The binder covered a surface made mostly of loops on an exopolysaccharide biosynthesis O-acetyltransferase from Bacteroidota. This largely polar patch offered charged side chains and exposed backbone groups, with aromatic residues contributed by strands. The binder was a nanobody (VHH).

Target sequence: MRKLLWNFLSKIYPLFLRKRYRMNIGKNVIISYKARLDKSINPSGIYIGDNTWILANSLILAHDHLRSLKLDTHIGSNCLIGVDSIIMPGITIGNHVVVGAGAIVTKNIKSNCIVAGNPAKVIKEGVKLNDKGQLINEII

Starting nanobody sequence: EVQLVESGGGQVETGGSLRLSCQASGSGVEKYVMAWFRQRPGKEREFVATIWPEDNSTTYGSSVKGRFTISRDNAKSTVYLQMNSLKPEDTAVYYCYANLDYYQSWGQGTQVTVSS

In silico complex, binder last:
């Protein structure tokens, strides 16, 4: 499998989302073209910080159909949003956060942690990521 | 749910300073993540600063880091944005934002104009 096409598309897709849907996307953001973001109801309510990676089949929600609310969803800088994860509408995620594969985020998540599970819970604190979605060694 | 009212906007010279205030009313204000966003002319709304409940940890957008400081005073239910070393590029409408999980509120915004 050639990774070059995936890398190119994942770098271009944020530009398309920003222009076509007015999403608030920072610099050096990677979004899989297979990720699902709220394009229909509240696309301008999605905020993604610099250097964040959004992986395949993740779902970024920004409206609550049950209560008929548009709820802005914020993901900070230097985050990794894992494959098949779900970010519920109205959630704020800080900086340097890893959302584990398949995690269901139902509450705000402070900076510098790893969350996993359904509902997602903090499993590690004190982490940082570089600008390529990779963990950096902690300082003890 | 909380209601937010910004104040402290105005006109200032390049290199000057301003302090924005955001008065929050409602129950449980101290539990909210509080933030400032701005919308520059012809641009999309962008992140400025966030302050978290409990430990008051802060994060800043890259264009304002080192120049702006967010703080909160829970006794007064007020969040501040101290803006120093202002540049013409900081001209924008500044919005206060409050979020507790599924609950979120925006202020109406306050204009900041930095003249050269």
């Amino acid at each position: 499998m050639r990774k070059l096409l995936w890398n190119f598309l994942s770098k271009i897709y944020p530009l398309f989302l920003r222009k076509r849907y007015r999403m608030n996307i920072g610099k050096n953001v990677i979004i899989s073209y297979k990720a699902r973001l709220d394009k229909s109801i509240n696309p301008s309510g999605i905020y993604i910080g610099d250097n964040t990676w959004i992986l395949a089949n993740s779902l970024i929600l920004a409206h609550d159909h049950l209560r008929s609310l548009k709820l802005d969803t914020h993901i900070g800088s230097n985050c990794l949003i894992g494959v098949d994860s779900i970010i519920m509408p109205g959630i704020t995620i800080g900086n340097h956060v890893v959302v584990g594969a398949g995690a269901i985020v139902t509450k705000n998540i402070k900076s510098n942690c790893i969350v996993a599970g359904n509902p997602a819970k903090v499993i590690k604190e004190g982490v940082k990521l570089n600008d390529k979605g990779q963990l950096i060694n902690e300082i003890i | 749910e909380v209601q937010l009212v910004e104040s402290g906007g105005g006109q200032v010279e390049t290199g000057g300073s301003l302090r924005l205030s955001c008065q929050a009313s409602g129950s449980g204000v101290e539990k909210y993540v509080m933030a400032w966003f701005r919308q520059r002319p012809g641009k999309e709304r962008e992140f400025v600063a966030t302050i978290w409940p409990e430990d008051n940890s802060t994060t800043y957008g890259s264009s304002v880091k080192g120049r702006f400081t967010i703080s909160r005073d829970n006794a007064k239910s007020t969040v501040y944005l101290q803006m120093n070393s202002l540049k013409p590029e900081d001209t924008a409408v500044y919005y206060c934002y409050a979020n507790l999980d599924y609950y979120q509120s925006w202020g109406q915004g306050t204009q900041v104009t930095v003249s050269s």

All structures and binding outcomes described here came from a model, and none was measured. Residues are numbered sequentially along each chain, not by an antibody scheme.

At the start, the binder's CDR3 lay along target residues L71, D72, H74, G90, T92 and T106 to N108. CDR2 met the target's T92, N95 and N108 to K110, while the framework reached its R22, Y47, D72 and H74. Each step was compared with the parent sequence, meaning the best design up to that point.

## Step 1: N99H

With N99H in CDR3, the nanobody was predicted to bind far worse, and the replacement was dropped. The asparagine had hydrogen-bonded to the target's T92, N108 and G90 backbone, whereas the histidine variant could not be placed reliably. A larger, rigid ring probably could not reproduce the geometry of the small amide.

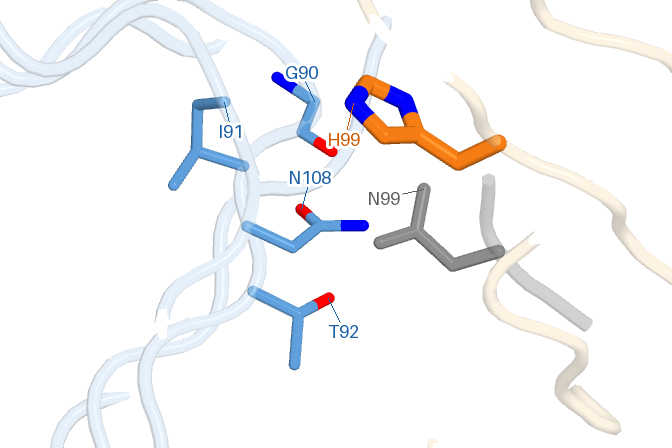
N99H near target G90, I91, T92 and N108, with the old side chain gray, the new one orange and the target's residues blue. Here and below, any dashes link polar atoms that lie close in one sampled model; some don't hold up in repeat predictions, and the text doesn't count them.

## Step 2: Q104E

The CDR3 replacement Q104E made binding much less likely, by the model, and was not kept. Glutamine had rested against target L71 and D72 and hydrogen-bonded to the D72 backbone. No dependable complex emerged with glutamate. Although similar in shape, it lacks the amide's hydrogen-bond donor, and its charge may have been repelled by D72.

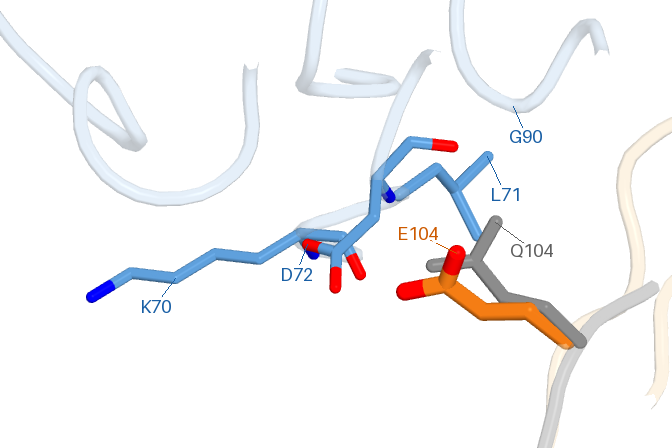
Q104E laid onto the earlier design's pose, beside target K70, L71, D72 and G90.

## Step 3: Y102H/Q104L

The CDR3 pair Y102H/Q104L was predicted to bind far worse, so the starting design remained the parent sequence. Y102 and Q104 had hydrogen-bonded to the target backbone at T106 and D72, respectively, and the variant had no well-defined position on the target. Histidine has a shorter reach than tyrosine, and a leucine side chain cannot form hydrogen bonds, but the two effects could not be separated.

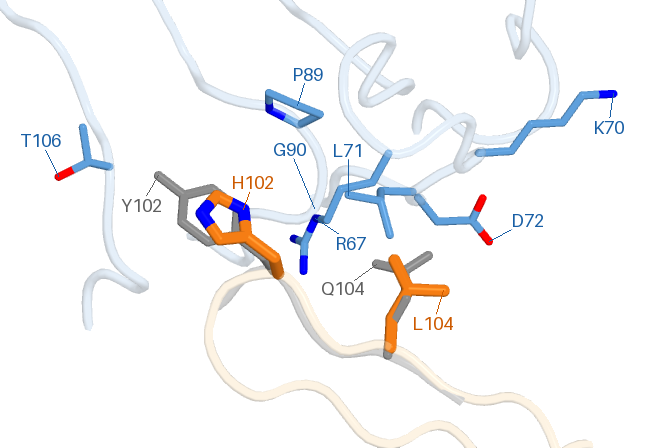
Y102H/Q104L laid onto the earlier design's pose, with target residues including L71, D72, G90 and T106.

## Step 4: D101Q

D101Q, in CDR3, was predicted to bind better and entered the parent sequence. Aspartate had formed a salt bridge with target K107 and a hydrogen bond to the N108 backbone. Glutamine lay against both residues and hydrogen-bonded to N108. Elsewhere, binder Y102 gained contact with target L71 and binder Q104 bonded to the target's G90 backbone, while binder E44 lost its packing against target R22. A closer fit along CDR3 apparently outweighed the lost charge pair.

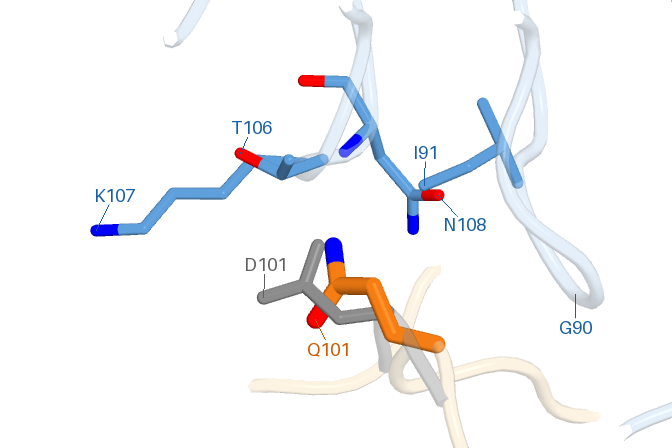
D101Q beside target G90, I91, T106, K107 and N108.

## Step 5: Y97F/N99S

By the model, the CDR3 variant Y97F/N99S was far less likely to bind, and it was set aside. Y97 had leaned on target H74, and N99 had hydrogen-bonded to target G90, T92 and N108. The variant yielded no trustworthy arrangement. Serine may have been too short to span those partners, or the tyrosine hydroxyl may have mattered; this step alone could not tell.

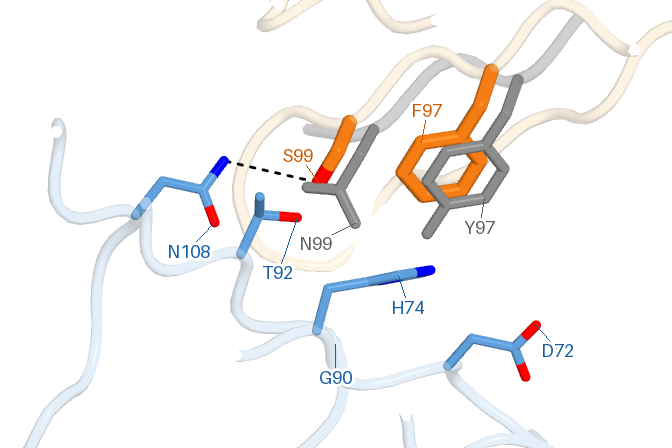
Y97F/N99S with target D72, H74, G90, T92 and N108.

## Step 6: Y102D

Predicted binding was essentially unchanged by Y102D in CDR3, and the parent sequence kept tyrosine. The ring had contacted target L71, whereas aspartate formed a salt bridge with target R67. One interaction seemed to compensate for the other, suggesting that an aromatic residue was not required here.

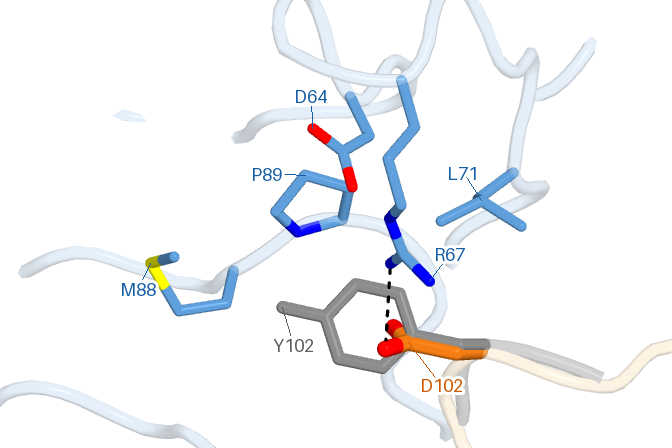
Y102D among target D64, R67, L71, M88 and P89.

## Step 7: W52D

W52D in CDR2 gave a design predicted to bind far worse, which went no further. Tryptophan had spread across target T92, N108, I109 and K110; with aspartate, the model found no convincing binding mode. An acid might in principle pair with K110, but it probably could not replace the ring's broad contact.

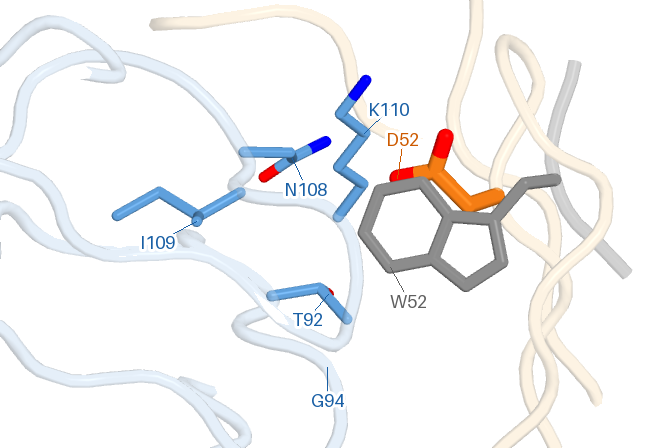
W52D facing target T92, G94, N108, I109 and K110.

## Step 8: Q104H

The CDR3 replacement Q104H left the nanobody much less likely to bind, by the model, so glutamine stayed. In the parent sequence it touched target L71 and D72 and hydrogen-bonded to the backbones of D72 and G90. The histidine variant's placement was uncertain. Together with the glutamate and leucine variants, this suggested that the site needed a flexible, neutral amide.

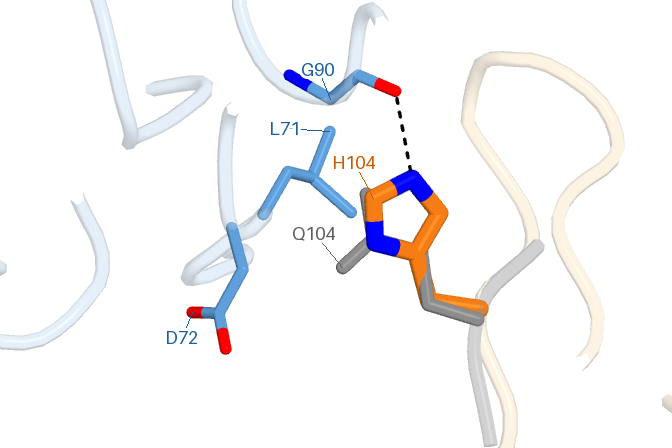
Q104H next to target L71, D72 and G90.

## Step 9: V33L

V33L, in CDR1, was predicted to bind worse and was not retained. Valine had only grazed target T92 and N108, while leucine made fuller contact with T92. Binder T59 gained a hydrogen bond to target S111, but the salt bridge from binder E44 to target R22 disappeared. The added bulk may have shifted how the nanobody sat.

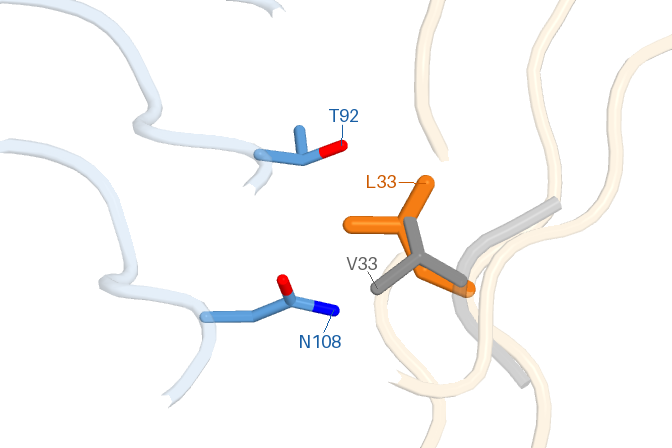
V33L with target T92 and N108.

## Step 10: W52F

With W52F in CDR2, the design was predicted to bind better and became the parent sequence. Phenylalanine kept the contacts with target T92, I109 and K110 and exchanged N108 for G94, while binder V33 settled against target N108. The smaller ring plausibly allowed a closer fit while preserving the nonpolar surface that aspartate had lacked.

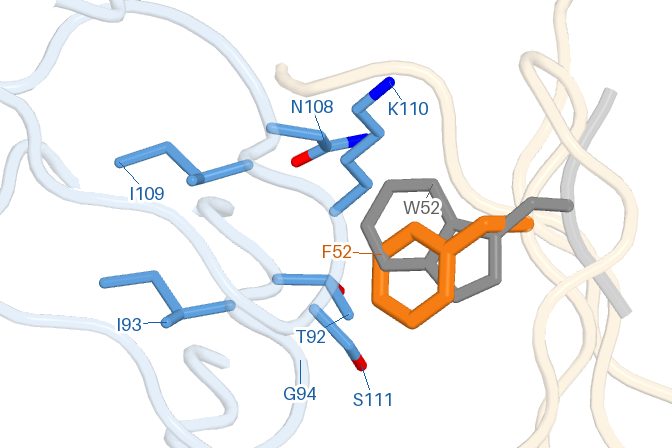
W52F beside the target segments T92 to G94 and N108 to S111.

## Step 11: L100P

L100P in CDR3 was predicted to bind much worse, and leucine was retained. Leucine had only brushed target N108, and proline made no persistent contact. However, binder Q101 lost its packing and hydrogen bond with target N108, and binder Y97 left target H74. New contacts from binder V33 to target T92 and from the binder's Y102 backbone to target R67 evidently did not compensate. Proline's constrained backbone may have reshaped the loop.

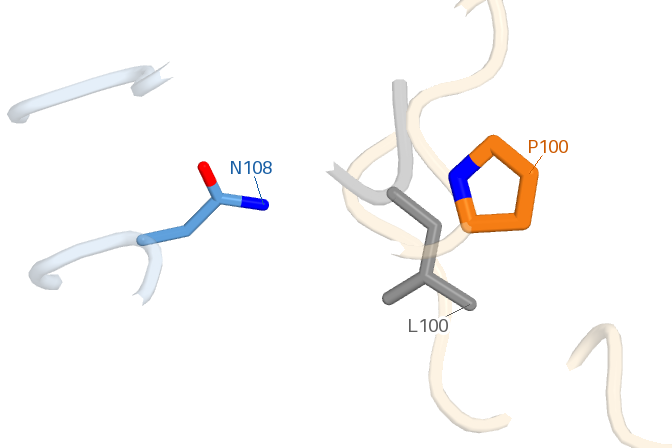
L100P near target N108.

## Step 12: D55E

The model made binding less likely with D55E in CDR2, and the parent sequence stood. Although D55 had formed a salt bridge with target K110 in the starting design, it made only marginal contact by this stage, as did glutamate. Binder F52 lost contact with target T92, hinting at a disturbance of CDR2, but the contacts at position 55 did not explain the result.

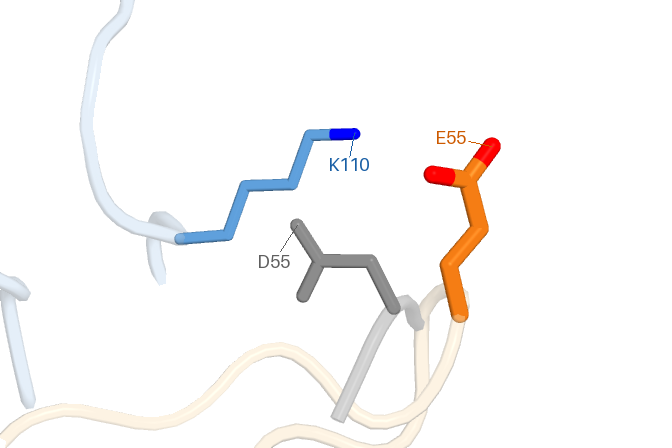
D55E near target K110.

## Step 13: F52W/L100A

F52W/L100A, spanning CDR2 and CDR3, was predicted to bind worse and was discarded. Tryptophan again touched target N108 in place of G94, and alanine lost leucine's slight contact with N108. Binder Q101 gave up target N108 and bonded to the T106 backbone. Binder R45 replaced F37 against target Y47, and binder T59 bonded to target S111. Reversing step 10 probably contributed to the decline, while alanine's share remained unknown.

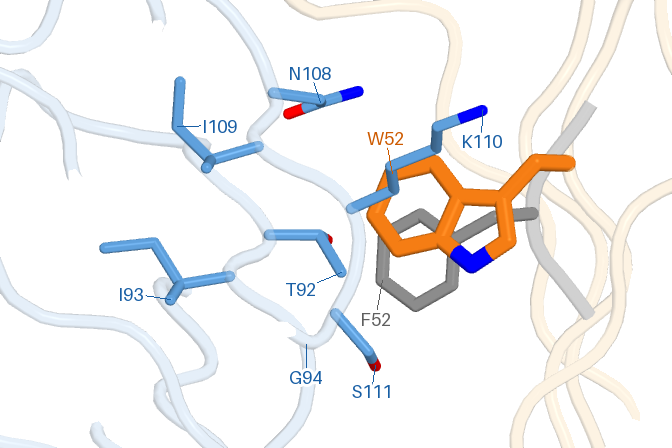
F52W beside target T92 to G94 and N108 to S111.

## Step 14: Q101M

Q101M in CDR3 made the nanobody far less likely to bind, by the model, and was not carried forward. Methionine lay against target T106 and K107, abandoning glutamine's packing and hydrogen bond with N108. Both aspartate and glutamine had hydrogen-bonded to some part of N108, so a polar link to that residue appeared to matter more than side-chain length.

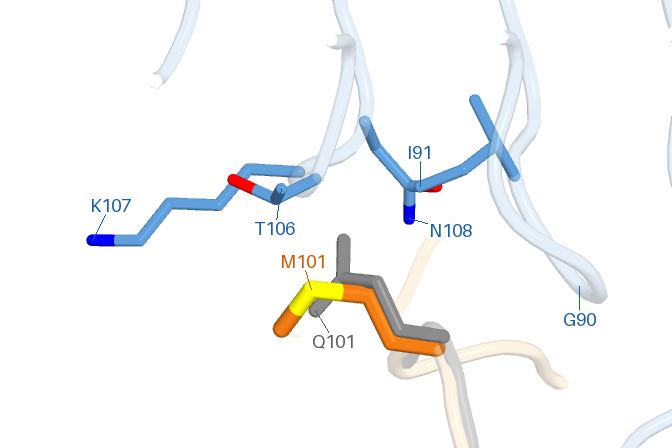
Q101M with target G90, I91, T106, K107 and N108.

## Step 15: Y97F/Y102Q

The CDR3 pair Y97F/Y102Q was predicted to bind far better, and both replacements were adopted. Y97 had contacted target H74, but F97 had no consistent partner. Y102 had rested on target R67 and L71, whereas Q102 only skimmed L69 and L71.

In the framework, F47 took over from F37 against target H74, and E44 regained its packing with target R22. Binder N99 now bonded to target N108 through its own backbone. Since the new side chains made little contact themselves, the gain may have come from a resettling of the interface, and neither could be credited alone. The presence of Y97F here did make N99S the likelier cause of the loss in step 5.

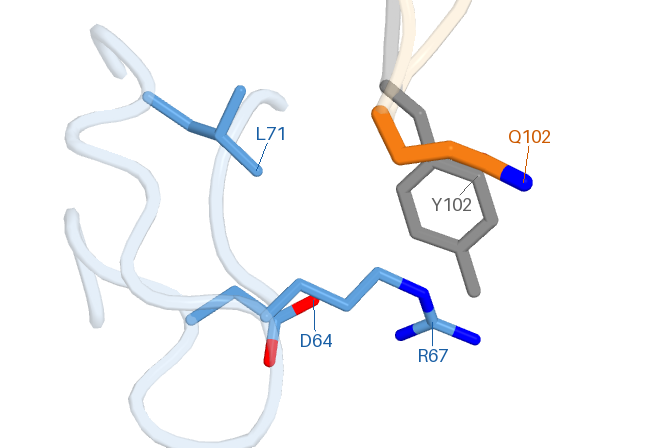
Y102Q with target D64, R67 and L71.

## What the target favored

The best design overall carried W52F/Y97F/D101Q/Y102Q and was predicted to bind far better than the start, with a confidently modelled interface.

Final nanobody sequence: EVQLVESGGGQVETGGSLRLSCQASGSGVEKYVMAWFRQRPGKEREFVATIFPEDNSTTYGSSVKGRFTISRDNAKSTVYLQMNSLKPEDTAVYYCFANLQQYQSWGQGTQVTVSS

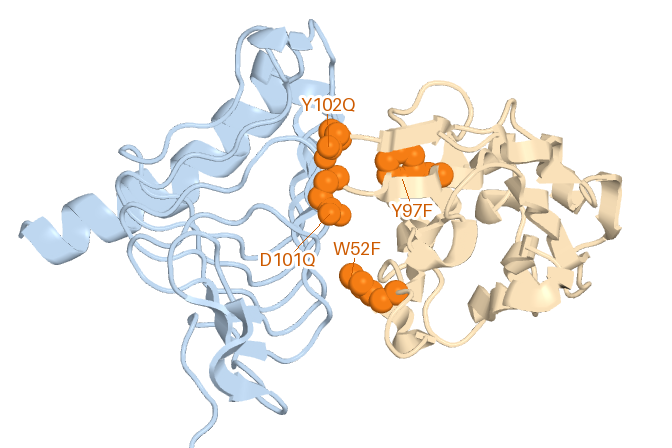
The whole final complex, with the target pale blue, the binder pale orange and the side chains that differ from the start as orange spheres.

The predictions favored neutral amides at the heart of the binder's CDR3: N99 for the target's G90 backbone and T92, Q101 for its N108, and Q104 for its D72 and G90 backbones. In CDR2 they favored an aromatic ring at position 52, phenylalanine over tryptophan, against target T92, G94, I109 and K110. Shorter side chains were preferred nearby, with valine over leucine at binder position 33 and aspartate over glutamate at 55. Framework residues F37, E44 and F47 completed the interface at target Y47, R22 and H74, respectively.

Binder positions 97 and 102 needed little direct contact and did best as phenylalanine and glutamine together. The predictions argued against histidine at 99 or 104, an acid at 52 or 104, methionine at 101 and proline at 100. Serine at 99 and leucine at 104 were also suspect, although each was tried only as part of a pair.